Biochemist: The target is a putative addiction module toxin from Protochlamydia, possibly just one domain of it.
Target sequence: MKRYKLKFDCDLKKILSKIPKYDGVLLRKRMTLLEEDPRPNGALKLKGQDNSYRIRCGKYRIIYEIKDNELIVLIIDVDSRKDVYKGL
Starting antibody Fv: VH: EVQLVQSGAEVKKPGESLKISCQAFGYSFTDYDMEWIRQMPGQGLEWIGLIDPDDSGANYNENFKGQATLSADKSSSTAYLQWSSLKASDTAMYFCARQTNDMEGNNVLDYWGQGTMVTVSS VL: DVVMTQTPLSLPVTPGEPASISCTSGQSLLLSSGITALHWYLQKPGQSPKLLIYKLSNRFSGVPDRFSGSGSGTDFTLKISRVEAEDVGVYFCSQGRNTEWTFGQGTKLEIK

Structure prediction before any mutation:
């Protein structure tokens, strides 16, 4: 199995400061799993050509890009499902 | 209690289309992905695709791209599977199943609909 | 995709005796977290599949303790310590590591 490196294109510290501490611990653990399995069950490939994916983690979604040639998983955002895309 | 209720059995001719439904009860429909699986007579289970009912984002088994279309109606808590241009080889029991959504990862299919038998014959 | 292979495909058993079903995967299902993404489903006659064992060895709600799952990263076993008549059906292993669900061919357990 290829092993990817986790990189961040977001202010993870600021994102995690807005959510319960226990949820933040679990989100970081879930992100670490992407290093060995960047396309797990339930990974949804997003529209466009940037090889971006979304996975659910409880009420949150982790949005990331897979750079297969560089073996990088780039975390783009972590959003709450109920307000992430529409703000409604 | 969680329940998935599917539409009734259908008899179709080759070339016709199919639309079957899966209505969710007992949980928040938009909080869980919905999976579709089929089982040909006397055969194993074959994954068709998944839909996120919150925004209708969907992934498909490569073998069924162009044939299967997944959709969801949030107001009725109902997911749909459409199948275009049916063949006799599409005769199968079609299931919807809810994918678990926990924060520890590696989700499973914890509740399944009762199945919809689709028979395609001339 | 991850190929899942079950043996045997047919398993006649005398009531009260043990049964064992094997499943192998084409790649490791062990994650770095320590979770093994291997699950078992039971489809009783005329019914839909139901979750039986998840993440290698965890029994789903309502599943009797005579059912147990074990294994390594690629080789897995479902055991029934004492088969009862209600255990008749087709058992499927499945993998949850990749984006596509894949299932074993099924093992039909029958009372002989």
């Amino acid at each position: 199995m290829k092993r990817y490196k986790l990189k961040f294109d977001c202010d993870l510290k600021k994102i995690l400061s807005k959510i319960p501490k226990y949820d933040g611990v679990l989100l970081r653990k879930r992100m670490t799993l992407l290093e060995e399995d960047p396309r797990p069950n339930g990974a949804l490939k997003l529209k466009g050509q940037d090889n971006s994916y979304r996975i659910r983690c409880g009420k949150y979604r982790i949005i990331y890009e897979i750079k297969d040639n560089e073996l990088i998983v780039l975390i783009i955002d972590v959003d709450s499902r109920k307000d992430v895309y529409k703000g409604l | 209690e969680v329940q998935l209720v599917q539409s009734g059995a259908e008899v179709k001719k080759p070339g016709e289309s199919l639309k079957i439904s899966c209505q969710a009860f007992g949980y928040s429909f938009t909080d869980y992905d919905m999976e579709w699986i089929r089982q040909m007579p006397g055969q194993g289970l074959e994954w068709i695709g998944l839909i996120d009912p919150d925004d209708s984002g969907a992934n498909y088994n490569e073998n069924f791209k162009g044939q299967a279309t997944l959709s969801a109606d949030k107001s009725s808590s109902t997911a749909y599977l459409q199948w275009s241009s049916l063949k006799a080889s599409d005769t199968a029991m079609y299931f919807c199943a809810r994918q678990t959504n926990d924060m520890e990862g590696n989700n499973v299919l914890d509740y399944w609909g009762q199945g919809t038998m689709v028979t395609v014959s001339s | 995709d991850v190929v899942m292979t079950q043996t045997p495909l047919s398993l006649p058993v005398t009531p009260g005796e043990p049964a064992s079903i094997s499943c192998t995967s084409g790649q490791s299902l062990l994650l770095s977290s320590g979770i093994t993404a291997l699950h078992w489903y039971l489809q009783k006659p005329g019914q839909s599949p139901k979750l039986l064992i998840y993440k290698l060895s965890n029994r789903f709600s309502g599943v009797p303790d005579r059912f147990s799952g074990s294994g390594s990263g690629t080789d897995f076993t479902l055991k029934i310590s004492r088969v009862e008549a209600e255990d008749v059906g087709v058992y499927f292993c499945s993998q949850g590591r990749n984006t596509e669900w894949t299932f074993g061919q099924g093992t039909k357990l029958e009372i002989k």
What is the site like?

Structural biologist: It is largely basic, with target Arg54, Arg56 and Arg61 on strands and Arg81 in a loop. A helix carries Leu26 and Leu33, and another loop carries Asn41. Numbering runs sequentially along each chain. Every structure and outcome here is computed, and none is measured.

Biochemist: What does light p.Thr99Lys do?

Structural biologist: It is expected to make little difference, so the start remains the parent. This CDR-L3 position keeps its backbone hydrogen bond with target Arg39 but stops packing there. Its backbone gains a bond to target Asn41, while light Asn98 loses one.

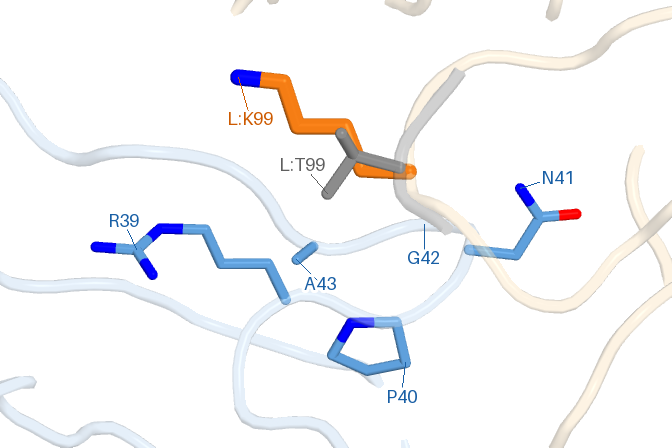
Light p.Thr99Lys beside target Arg39 and Asn41, with the old side chain gray, the new orange and the target blue. These views use one predicted model apiece and draw its polar contacts as dashes; the text follows the consensus of the predictions, so the two can differ.

Biochemist: And heavy p.Asn101Ser/light p.Arg97Lys?

Structural biologist: The calculation favors this design, which becomes the parent. In CDR-H3, Ser101 still packs on target Arg56 and now bonds backbone to backbone with Gly58. Light position 97 trades target Met1 and Glu36 for a backbone bond with Asn41. Salt bridges rearrange too, and neither change can take sole credit.

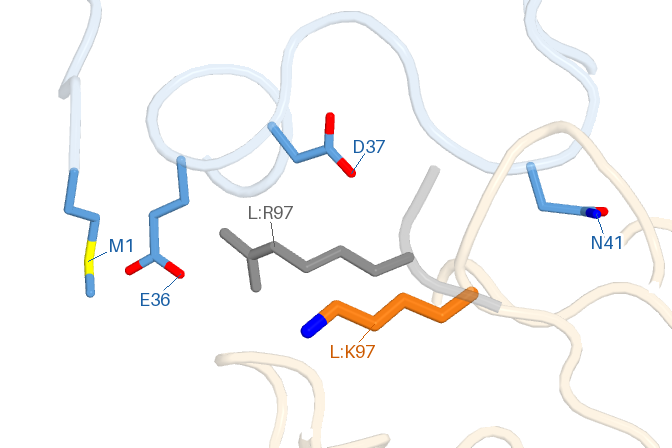
Light p.Arg97Lys with target Met1, Glu36 and Asn41.

Biochemist: What about heavy p.Gly105Phe?

Structural biologist: It is expected to hurt badly. The CDR-H3 glycine only grazes target Arg30, whereas phenylalanine packs on Arg30, Leu33 and Pro40. But heavy Asp33 loses target Arg54, and heavy Met103 loses Leu27. Other salt bridges form, so the cause is unclear; the loop may need glycine's flexibility.

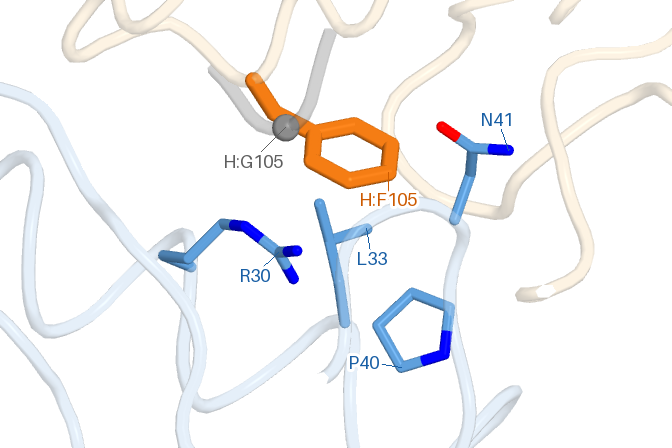
Heavy p.Gly105Phe with target Arg30, Leu33 and Pro40.

Biochemist: Heavy p.Asp33Lys?

Structural biologist: The calculation strongly disfavors it, and no reliable pose emerges. This CDR-H1 aspartate forms salt bridges with target Arg54 and Arg56, which would probably repel a lysine.

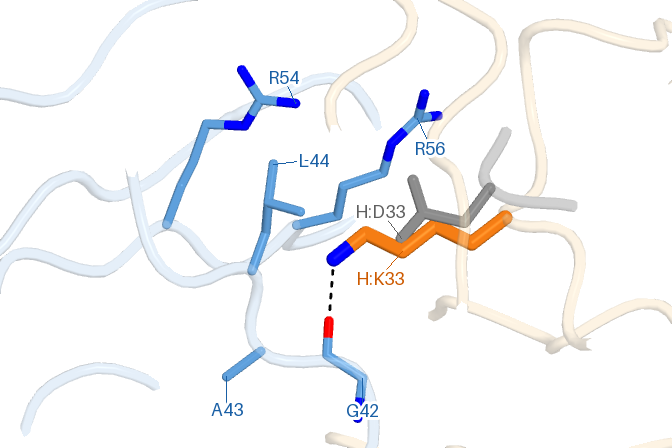
Heavy p.Asp33Lys with target Arg54 and Arg56.

Biochemist: How does light p.Gly96Ser fare?

Structural biologist: It is expected to help and is carried forward. Serine packs on target Asn41, which glycine only brushes, perhaps filling a small gap beside CDR-L3. Heavy Asp102 also gains a backbone bond with target Gly58, and heavy Leu50 replaces heavy Asn59 against target Leu44.

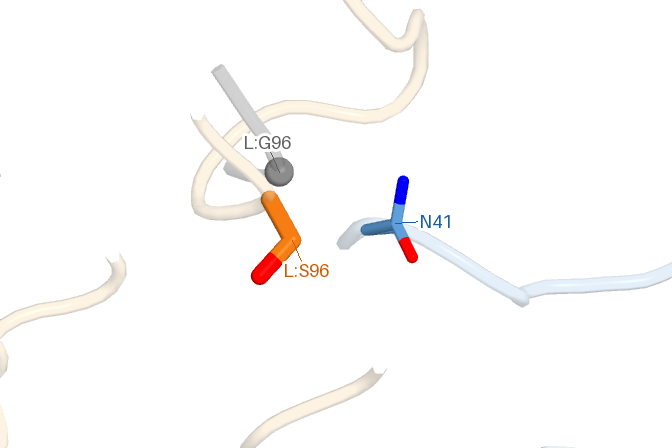
Light p.Gly96Ser with target Asn41.

Biochemist: Heavy p.Asp102Ala/light p.Thr99Gly?

Structural biologist: This pair is heavily disfavored, with no dependable pose. In the parent, heavy Asp102 bonds to target Gly58 and light Thr99 to the Arg39 backbone. Trimming both side chains might loosen their loops, but either change could be responsible.

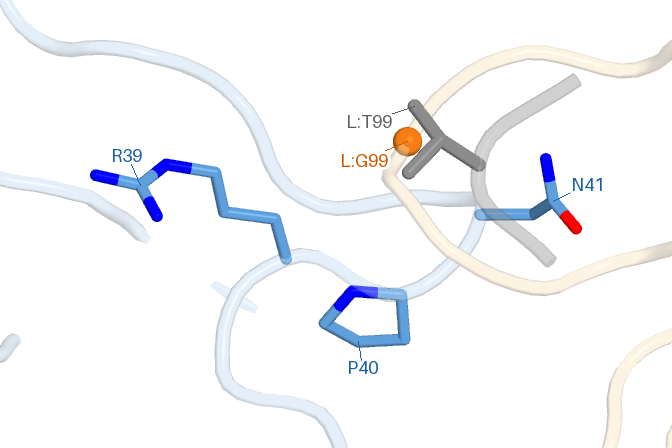
Light p.Thr99Gly with target Arg39, Pro40 and Asn41.

Biochemist: Heavy p.Met103Tyr/light p.Ser33Lys?

Structural biologist: Together they are expected to hurt a great deal. Heavy Met103 lies against target Asp23, Leu26, Leu27, Cys57, Gly58 and Tyr60; tyrosine loses Asp23 and Leu27. A rigid ring may fit less well than a flexible chain. In CDR-L1, lysine gives up serine's packing on target Leu33 and just reaches Lys29.

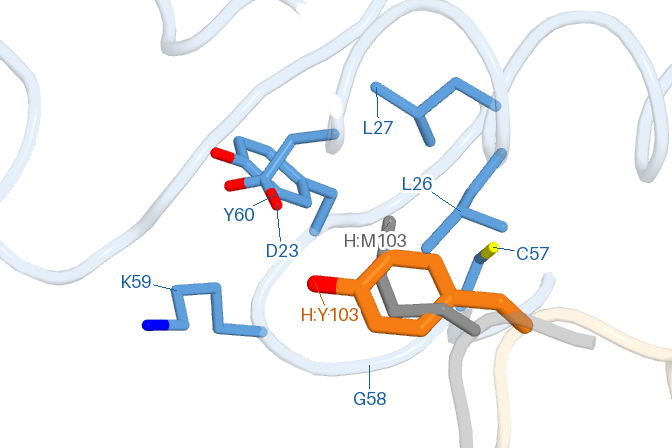
Heavy p.Met103Tyr with target Asp23, Leu26, Leu27 and Tyr60.

Biochemist: What happens with heavy p.Asp52Glu/p.Ser101Tyr?

Structural biologist: The calculation strongly disfavors them and cannot place the antibody with confidence. Asp52, in CDR-H2, bridges target Arg54 and Arg56, and Ser101 packs on Arg56. Glutamate keeps the charge, but both replacements are larger and may crowd that arginine.

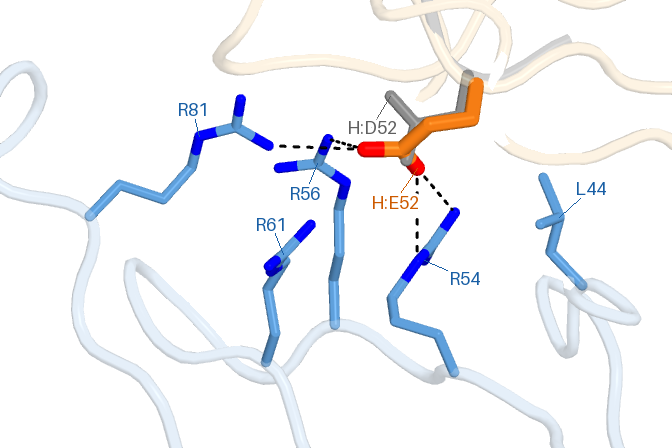
Heavy p.Asp52Glu with target Arg54 and Arg56.

Biochemist: Heavy p.Arg98Ser/heavy p.Gly105Leu/light p.Lys97Met?

Structural biologist: These are expected to hurt severely. All three original residues touch the target only lightly. Met97 does likewise, while Ser98 and Leu105 make no lasting contact. Heavy Ser101 and Asp102 lose their bonds with target Gly58, suggesting a disturbed CDR-H3.

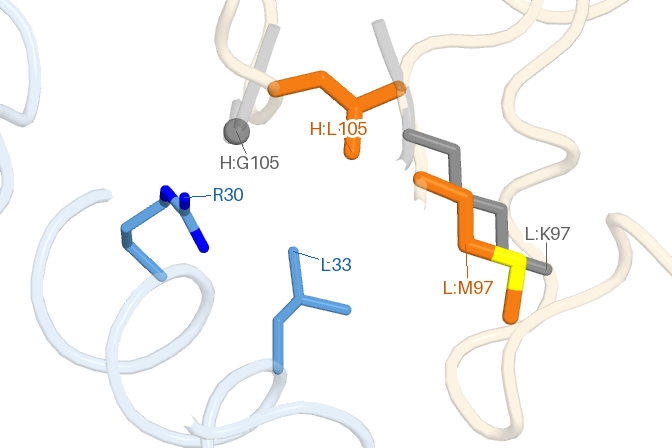
Light p.Lys97Met and heavy p.Gly105Leu, with target Arg30 and Leu33.

Biochemist: Heavy p.Ser101Gly/light p.Ser32Glu?

Structural biologist: The design is strongly disfavored, and its pose is uncertain. Heavy Ser101 contacts target Arg56, Gly58 and Tyr85, and glycine may hold that arrangement poorly. Light Ser32 hydrogen-bonds to target Glu36, which could repel a glutamate.

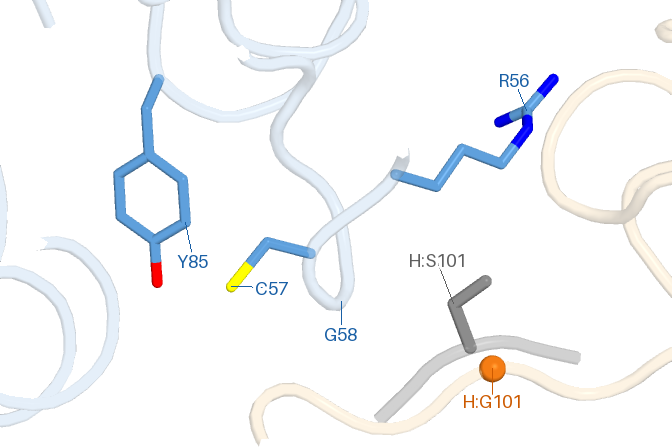
Heavy p.Ser101Gly with target Arg56, Gly58 and Tyr85.

Biochemist: And heavy p.Asp52Tyr/p.Met103Val?

Structural biologist: They are expected to hurt greatly, leaving no trustworthy pose. Tyrosine cannot replace the aspartate's salt bridges to target Arg54 and Arg56, and valine is probably too short to span methionine's patch.

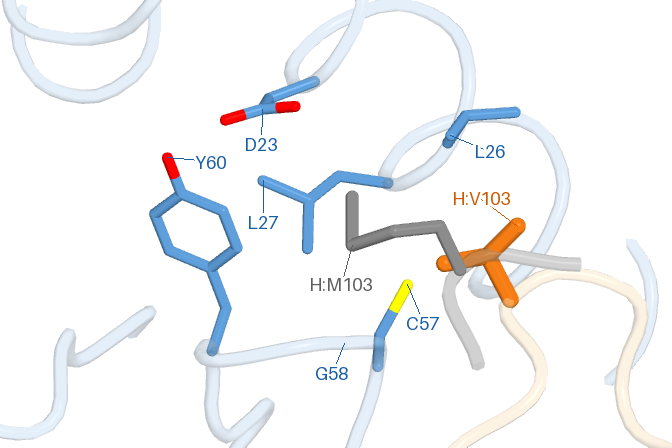
Heavy p.Met103Val with target Leu26, Leu27 and Tyr60.

Biochemist: Heavy p.Asp102Ile/heavy p.Glu104Asp/light p.Trp101Val?

Structural biologist: The calculation weighs heavily against this set and gives no credible pose. Heavy Asp102 bonds with target Gly58, heavy Glu104 skims Arg30 and Leu33, and light Trp101 packs on Asn41. Losing the large ring may matter, though its effect is not isolated.

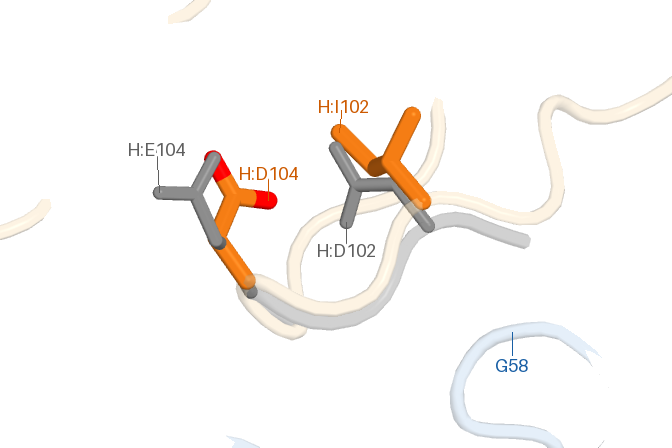
Heavy p.Asp102Ile/p.Glu104Asp with target Gly58.

Biochemist: Heavy p.Asp33Glu/p.Asp102Thr?

Structural biologist: This is expected to hurt considerably. Glu33 still packs on target Arg56 but loses the salt bridges to it and Arg54, so reach seems to matter as well as charge. Thr102 also loses the backbone bond with target Gly58.

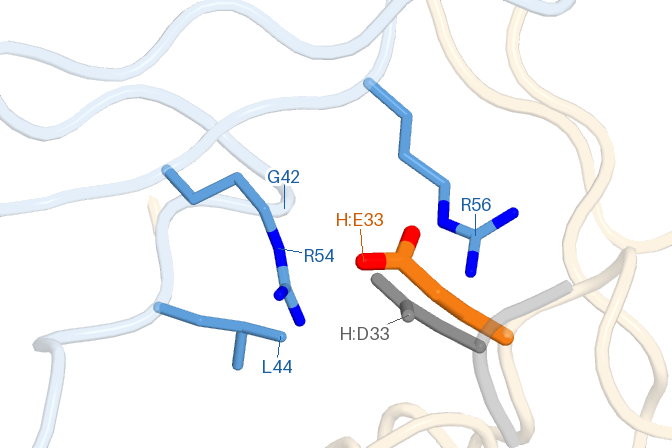
Heavy p.Asp33Glu with target Arg54 and Arg56.

Biochemist: Heavy p.Gly57Gln/light p.Thr99Ser?

Structural biologist: The pair is favored and becomes the parent. Where the CDR-H2 glycine just meets target Leu44, glutamine packs on Leu46 and bonds to the Lys47 backbone. Heavy Asn59 also engages target Leu44 and Lys45. Light Ser99 loses threonine's bond to target Arg39, so the gain plausibly comes from CDR-H2, though the changes are not separated.

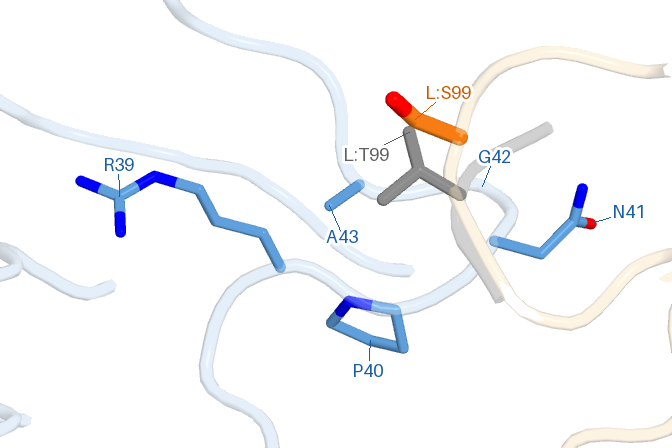
Light p.Thr99Ser with target Arg39 and Asn41.

Biochemist: Heavy p.Asn106Val/light p.Ser33Lys/light p.Asn98Thr?

Structural biologist: These are expected to help and are kept. Light Thr98 adds a backbone-to-backbone bond with target Asn41, light Lys33 again loses target Leu33, and heavy position 106 has no stable contact either way. The pose shifts: heavy Asp31 gains a salt bridge to target Arg81 and heavy Tyr32 packs on Tyr85, while heavy Gln57 loses its bond to Lys47. No single change clearly explains the gain.

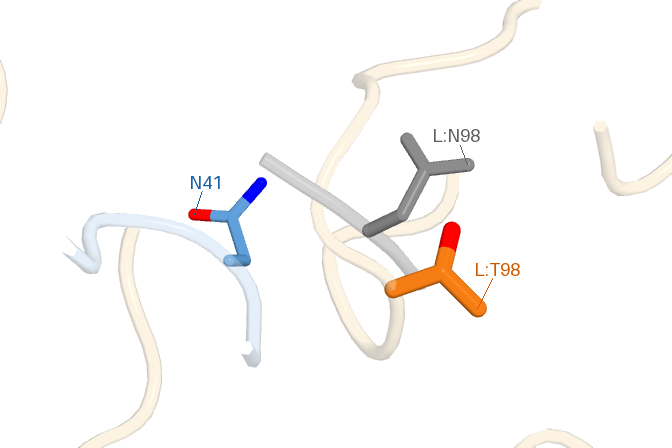
Light p.Asn98Thr with target Asn41.

Biochemist: Which design is best overall?

Structural biologist: That last one, which the calculation favors greatly over the start, with a confidently predicted interface. It carries heavy p.Gly57Gln/p.Asn101Ser/p.Asn106Val and light p.Ser33Lys/p.Gly96Ser/p.Arg97Lys/p.Asn98Thr/p.Thr99Ser.
Final sequence: VH: EVQLVQSGAEVKKPGESLKISCQAFGYSFTDYDMEWIRQMPGQGLEWIGLIDPDDSQANYNENFKGQATLSADKSSSTAYLQWSSLKASDTAMYFCARQTSDMEGVNVLDYWGQGTMVTVSS VL: DVVMTQTPLSLPVTPGEPASISCTSGQSLLLSKGITALHWYLQKPGQSPKLLIYKLSNRFSGVPDRFSGSGSGTDFTLKISRVEAEDVGVYFCSQSKTSEWTFGQGTKLEIK

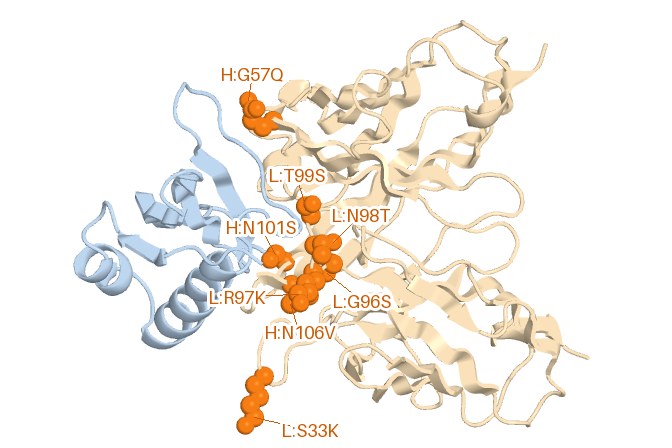
The final complex, target pale blue and binder pale orange, with side chains that differ from the start as orange spheres.

Biochemist: So what does this target want from a binder?

Structural biologist: The predictions favor short acidic side chains facing its arginines: aspartates at heavy 33 and 52 for Arg54 and Arg56, and at heavy 31 and 54 for Arg81. In CDR-H3, they favor a small serine at 101 against target Arg56, Asp102 holding Gly58 through its backbone, and a flexible methionine at 103 against Leu26 and Tyr60. Target Asn41 suits packing from light Ser96 and Trp101, plus backbone bonds from light 97 and 98. Target Leu88 lies against heavy Val108 and light Tyr54 and Phe60.

The clearest things to avoid are positive charge at heavy 33 and bulk at heavy 105. Lengthening heavy Asp33 or Asp52, or replacing heavy Ser101, Asp102 or Met103, also looks unfavorable, although those changes appear only in combinations.